# Fitting a minibinder to a helical surface of an Enterococcus HNH protein

The surface covered by the binder was mostly one long helix, with a stripe of nonpolar side chains and threonines running from a tyrosine at one end to a cluster of charges at the other. It belonged to the target, an Enterococcus protein containing an HNH endonuclease signature motif.

Target sequence: MDRRGGWNRGKKTGPRKTENRNSLPIGSETVFRGVIHIKTKRGKWEPKHRWLWEQECGPIPDKHIVVFRDGDKNNVVIENLMLVTRHELAILNKKKMLDVPNQYRETAILTGKIMAKSLERGKEIGL

Starting binder sequence: SEKPEKFIEELEKMKKKNSFSEGDIEAFFEKIKEYYPKMTPEQKAKALKIVSEMLERLFEEEEKQ

A model of the two together, with the target as the first chain:
Amino acid sequence: MDRRGGWNRGKKTGPRKTENRNSLPIGSETVFRGVIHIKTKRGKWEPKHRWLWEQECGPIPDKHIVVFRDGDKNNVVIENLMLVTRHELAILNKKKMLDVPNQYRETAILTGKIMAKSLERGKEIGL
Amino acid sequence: SEKPEKFIEELEKMKKKNSFSEGDIEAFFEKIKEYYPKMTPEQKAKALKIVSEMLERLFEEEEKQ
Repeated sequence: MDRRGGWNRGKKTGPRKTENRNSLPIGSETVFRGVIHIKTKRGKWEPKHRWLWEQECGPIPDKHIVVFRDGDKNNVVIENLMLVTRHELAILNKKKMLDVPNQYRETAILTGKIMAKSLERGKEIGL
Repeated sequence: SEKPEKFIEELEKMKKKNSFSEGDIEAFFEKIKEYYPKMTPEQKAKALKIVSEMLERLFEEEEKQ
């Protein structure tokens, strides 16, 4: 039984395949590595923001991730969620566009999306 | 240099362009970082809307292909 305080501390304290985790009601919430998770069925925990996106908008497309517009991982409401492709994320990281205060974050994400799209069109021309 | 209104006017002009080079986008982002602290909440919302519209145009143009 993993019932010690600070249950989300350490590498193995997140969502676990223990009987204590399996006995929690569906809809229970926990935090693992700073991300809220929700129990969606027996033996299954999902990042709450990904689950919420799927409830409201349908399946998350391949090579996409769900990110927070305002950078607050605890602000799990559909209006604060958006999709970013892995390609877009790579650009955002390479150009350090997310190294800004949270009030700029959404504009920075959109700028990275513009850059990704513009580069894709340039590569097609280069063919 | 300290007038966010002028930067917002520049954004409106960029929105009308058909394409953007990497250098154009990098310069644009540097100006965002410079002006955003000087903007009112209304000006920030307007900038966000313009950037959103720029992105929408790029997607619409792709769909025509």

The 65-residue minibinder met this surface with its second and third helices. Below, residues numbered up to 65 are the binder's, and those from 95 upward are the target's. Each design was made from, and compared with, the parent sequence, meaning the best found so far. All structures and effects on binding were computational judgments from a structure prediction model, not measurements.

## Helix 2 and the ends of the target helix

The first design combined Ile25 to Val, Tyr36 to His and Thr40 to Ser. Ile25 had rested against the target's Ile114 and Met115, Tyr36 had touched Tyr104 and hydrogen-bonded to Thr107, and loop residue Thr40 had no lasting partner. The design scored far below the parent sequence. Val25 kept only Met115 and His36 only Tyr104. The shorter side chains may have loosened the fit, although no single substitution could be blamed.

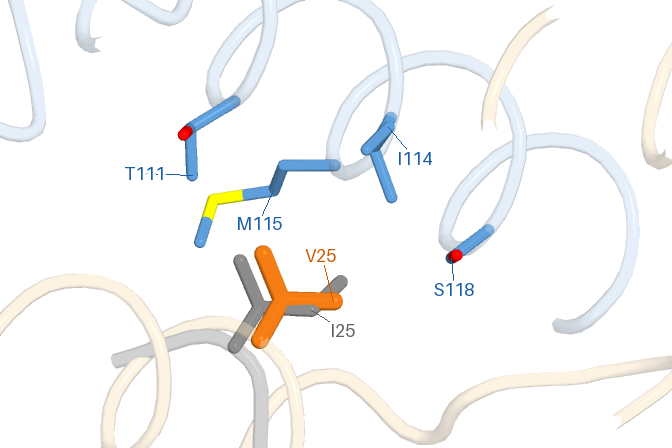
Ile25 to Val, with the old side chain in gray, the new one in orange, and target residues Thr111, Ile114, Met115 and Ser118 in blue. These views use one predicted model apiece and draw its polar contacts as dashes; a bond that most other predictions lack is treated as absent in the text.

Glu22 to Lys reversed the charge of a helix 2 residue that formed a salt bridge with Lys95 and lay against Leu119. It was predicted to destabilize the complex greatly. No reliable binding geometry emerged, plausibly because attraction to Lys95 had become repulsion.

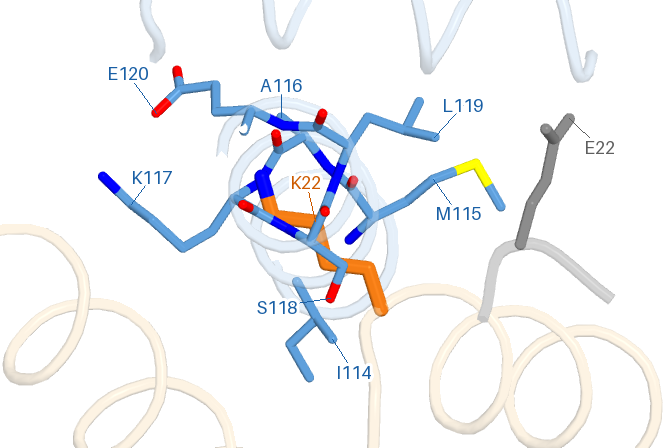
Glu22 to Lys, overlaid on the parent pose near target residues Met115, Ser118 and Leu119.

Glu22 to Asp kept the charge facing Lys95 but removed one methylene group. This design scored far below its parent and could not be placed with confidence. Charge alone was apparently insufficient, and the reach of glutamate probably mattered too.

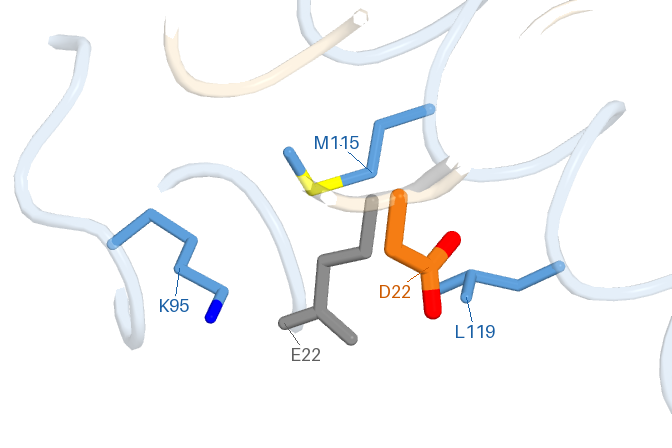
Glu22 to Asp, overlaid on the parent pose beside target residues Lys95, Met115 and Leu119.

Ile25 to Ser, Pro37 to Phe and Glu62 to Asp altered, respectively, the packing against Ile114 and Met115, a contact with Tyr104 and a salt bridge to Lys117. A much weaker binder was expected. Ser25 retained only Met115, Phe37 moved to Pro101, and Asp62 paired with Lys117 and Arg121. The Glu22 salt bridge, the Tyr36 hydrogen bond and the contact of Lys33 with Val100 all vanished, suggesting that helix 2 sat less well.

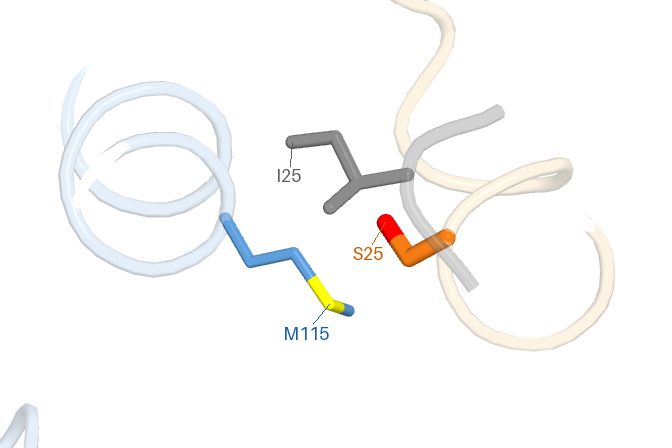
Ile25 to Ser beside target Met115, with the parent binder overlaid on the new pose.

Another design joined Tyr36 to Leu, Lys44 to Leu and Glu61 to Pro. Tyr36 and Lys44 had hydrogen-bonded to Thr107 and Gln103, respectively, while Glu61 grazed Arg121. It scored far below the parent sequence, with no dependable placement. Leucine side chains cannot form hydrogen bonds and proline disrupts helices, so either kind of change could have contributed.

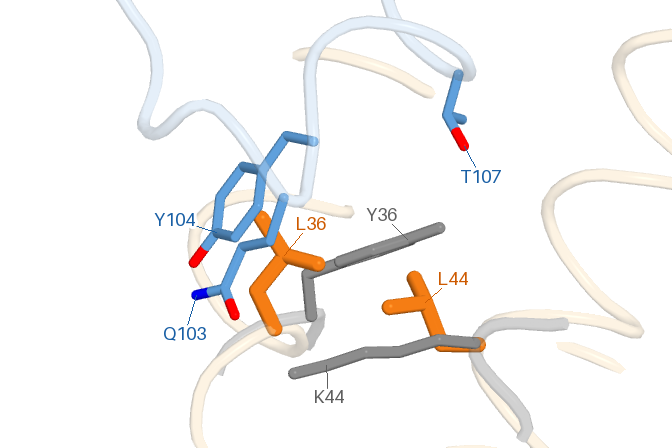
Tyr36 to Leu and Lys44 to Leu, overlaid on the parent pose near target residues Gln103, Tyr104 and Thr107.

## The central patch around target Thr111

Phe29 to Met came with Leu48 to Pro and Phe59 to Glu. Phe29 had nestled among Met97, Ala108 and Thr111, Leu48 had covered Glu106 and Thr107, and Phe59 had leaned on Lys117. The combination was predicted to destabilize the complex. Met29 and Glu59 kept their predecessors' partners, but Pro48 lost Thr107 and Tyr36 lost its hydrogen bond. A proline within helix 3 was a plausible cause, though it was not tested alone.

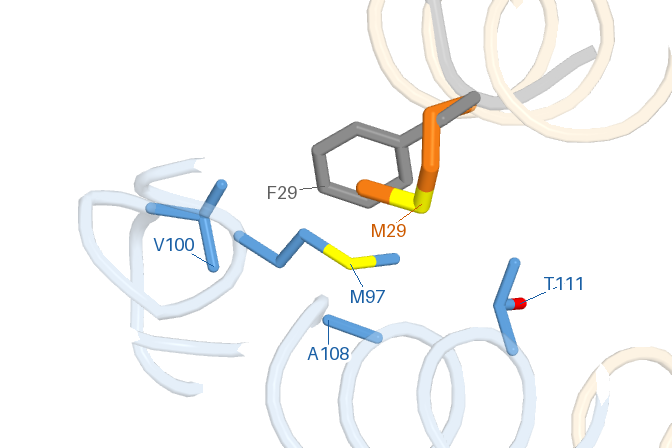
Phe29 to Met among target residues Met97, Val100, Ala108 and Thr111.

Phe28 to Trp enlarged a helix 2 ring that sat against Thr111. The design scored about level with its parent and was not kept. Trp28 also reached Ile114, so there seemed to be room for the larger ring but little to gain from it.

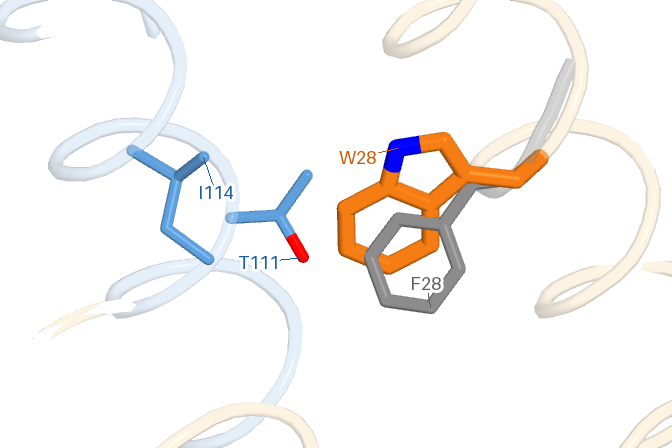
Phe28 to Trp beside target residues Thr111 and Ile114.

## The surface around target Ile114 and Lys117

Leu55 to Phe, Leu58 to Gln and Glu62 to Arg changed successive turns of helix 3. Both leucines had touched Ile114, with Leu55 also meeting Lys113 and Leu58 meeting Lys117, the salt-bridge partner of Glu62. This was expected to be a far weaker binder. Its position on the target was uncertain, but disturbed nonpolar packing and a positive charge facing Lys117 were both reasonable explanations.

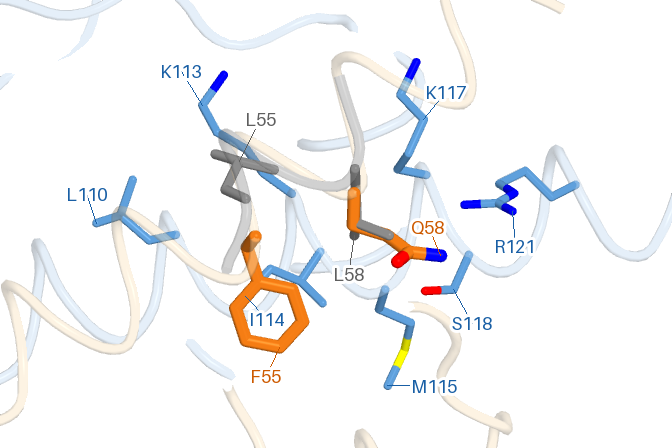
Leu55 to Phe and Leu58 to Gln, overlaid on the parent pose near target residues Lys113, Ile114 and Lys117.

Phe20 to Arg, Leu55 to Ala and Leu58 to Gln replaced the same leucines and a loop residue that brushed Ile114 and Ser118. The design scored far below the parent sequence, and no trustworthy arrangement was found. Together, the substitutions probably stripped too much nonpolar cover from Ile114.

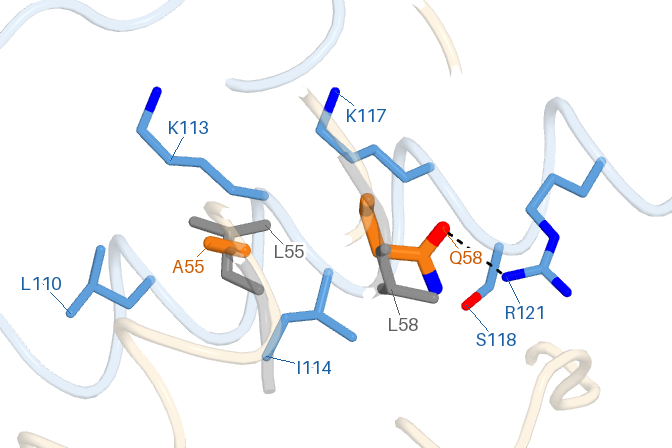
Leu58 to Gln and Leu55 to Ala near target residues Leu110, Lys113, Ile114 and Lys117.

Phe59 to Glu was then made alone, replacing the helix 3 ring that lay against Lys117. It was predicted to stabilize the complex, and this design became the parent sequence. Glu59 still touched Lys117. No salt bridge appeared, but a negative charge may have suited the positive neighborhood better than an aromatic ring. The earlier loss in a design containing Glu59 therefore probably arose from Met29, Pro48 or both.

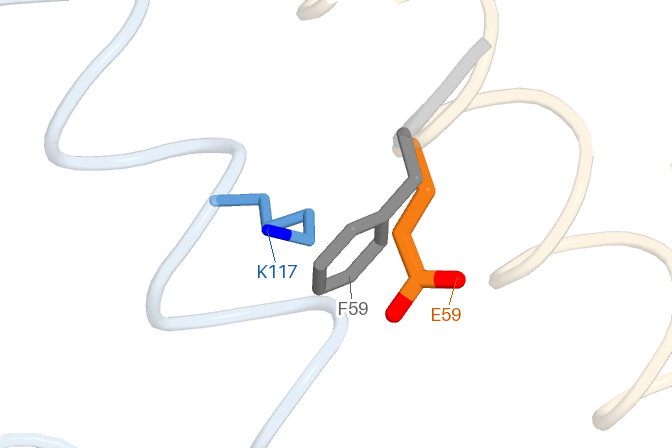
Phe59 to Glu beside target Lys117.

On this background came Ile25 to Val, Glu42 to Ser and Lys44 to Arg. Ile25 had contacted Ile114 and Met115, Glu42 had no consistent partner, and Lys44 had hydrogen-bonded to Gln103. The design scored above its parent, and all three substitutions were carried forward. This time Val25 held both partners, while Ser42 stayed clear of the target, Arg44 only skimmed Gln103, and Ser19 gained a contact with Arg121. These contacts did not clearly explain the gain.

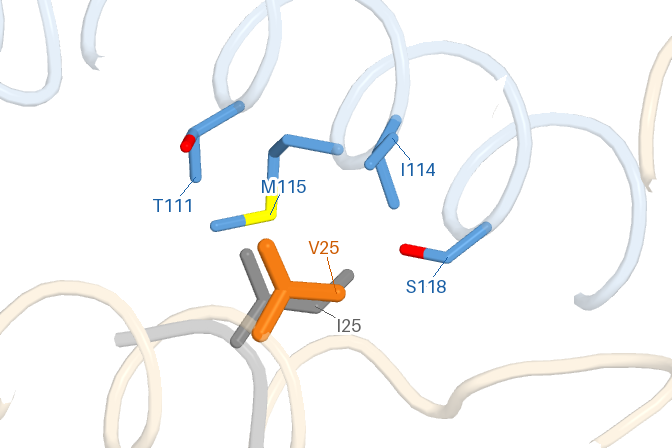
Ile25 to Val near target residues Thr111, Ile114, Met115 and Ser118.

Phe20 to Gly, Glu22 to Lys and Leu55 to Pro followed. Phe20 had lightly met Ile114 and Ser118, Glu22 had paired with Lys95, and Leu55 in this parent spanned Lys113, Ile114 and Lys117. A large destabilization was predicted. The binder adopted a different pose, in which the new residues made only glancing contacts. The charge reversal had already been costly alone, and proline may have distorted helix 3 as well.

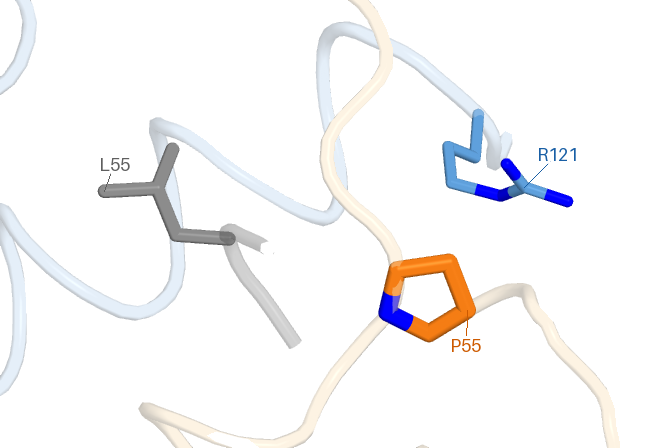
Leu55 to Pro with target Arg121, the parent binder being overlaid on the new pose.

## Side chains along both flanks of the target helix

Phe20 to Tyr and Ser21 to Thr, at loop positions just within reach of Ser118, were combined with Phe29 to Trp at the patch formed by Met97, Ala108 and Thr111. Predicted binding was essentially unchanged, and the parent was retained. Tyr20 made a backbone hydrogen bond to Ser118. Trp29 added Val100 to the existing partners while Lys33 lost it, perhaps an even exchange.

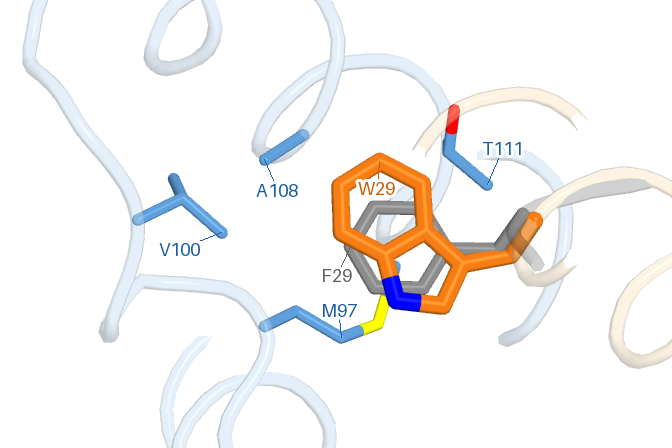
Phe29 to Trp among target residues Met97, Val100, Ala108 and Thr111.

Tyr36 to Ile removed the side chain that lay against Tyr104 and hydrogen-bonded to Thr107. The design scored below the parent sequence. Ile36 touched Val100, Pro101 and Tyr104, with a backbone hydrogen bond to the last, but missed Thr107, and Pro37 lost Tyr104. A branched aliphatic side chain seemed to fit this site less well than a polar aromatic ring.

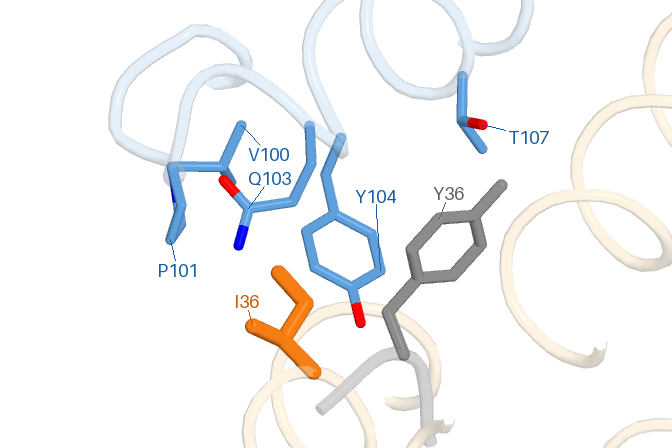
Tyr36 to Ile near target residues Val100, Pro101, Tyr104 and Thr107.

Leu55 to Arg put a charge where leucine had covered Lys113, Ile114 and Lys117. The result was expected to be a weaker binder. Arg55 kept the first two partners but lost Lys117, and its positive charge was probably unwelcome between two target lysines.

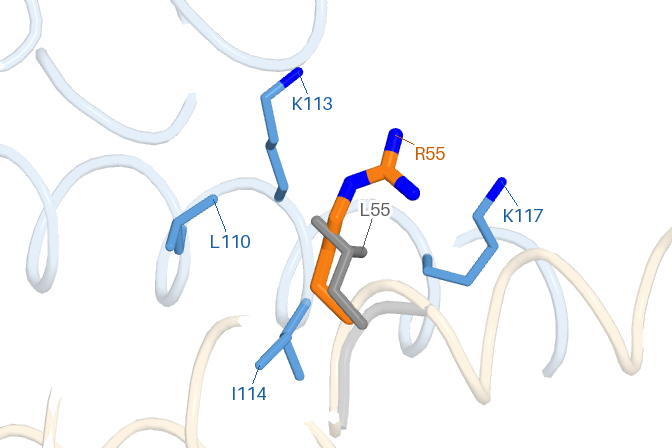
Leu55 to Arg beside target residues Leu110, Lys113, Ile114 and Lys117.

Phe20 to Tyr and Ser21 to Thr, both near Ser118, returned alongside Tyr36 to His, at the contact with Tyr104 and Thr107. This design scored about the same as its parent and was not adopted. His36 met Pro101 and Tyr104, Ile32 and Arg44 also closed onto Tyr104, and Tyr20 again formed its backbone hydrogen bond. These gains may have offset the loss of Thr107, whose hydrogen bond was evidently dispensable in this setting.

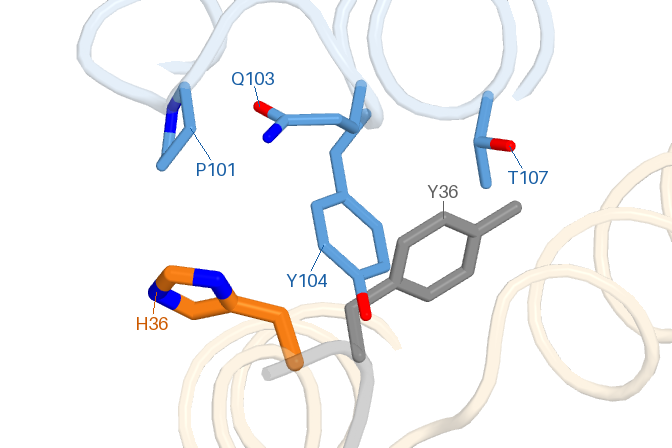
Tyr36 to His near target residues Pro101, Gln103, Tyr104 and Thr107.

Val51 to Tyr placed a large ring at a helix 3 position that had touched only Leu110. It scored far below the parent sequence. Tyr51 reached Thr107, Leu110, Thr111 and Ile114, but Phe28 lost Thr111, Lys33 lost Val100 and Ser19 lost Arg121. The ring probably acted as a wedge, gaining its own contacts at the expense of the wider fit.

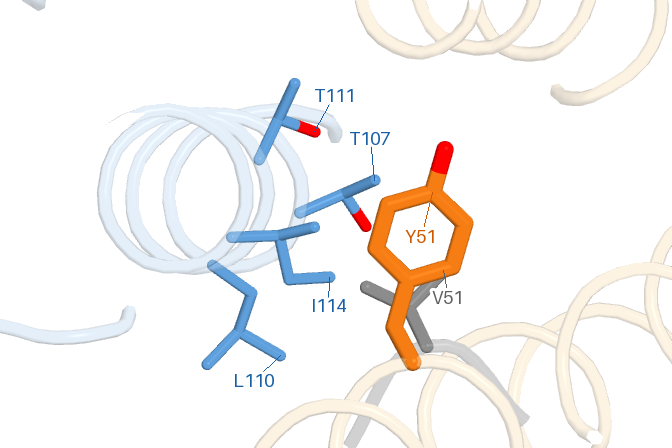
Val51 to Tyr among target residues Thr107, Leu110, Thr111 and Ile114.

## The interface as a whole

The best design carried Ile25 to Val, Glu42 to Ser, Lys44 to Arg and Phe59 to Glu. It scored above the starting sequence, and its interface was predicted with confidence.

Final binder sequence: SEKPEKFIEELEKMKKKNSFSEGDVEAFFEKIKEYYPKMTPSQRAKALKIVSEMLERLEEEEEKQ

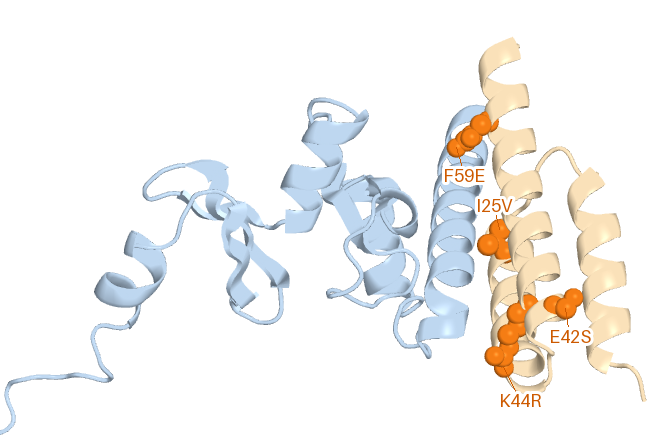
The final complex, with the target in pale blue, the binder in pale orange, and side chains that differ from the start as orange spheres.

The predictions favored a closely fitted nonpolar core over the target's Thr107, Leu110, Thr111, Ile114 and Met115. In the binder, this meant valine or isoleucine at 25, aromatic rings at 28 and 29, a compact valine at 51, and leucines at 48, 55 and 58, although several of these were only varied in combination. Near the target's Tyr104, position 36 favored tyrosine, with histidine tolerated in one setting.

Around that core, the predictions favored acidic side chains facing the target's lysines: glutamate specifically at 22, joined by Glu26 opposite Lys95, and Glu59 and Glu62 beside Lys117. They argued against positive charge at 22 or 55, a shorter acid at 22 and a bulky ring at 51. Less directly, they also disfavored proline in helix 3 and polar replacements for the side chains covering Ile114.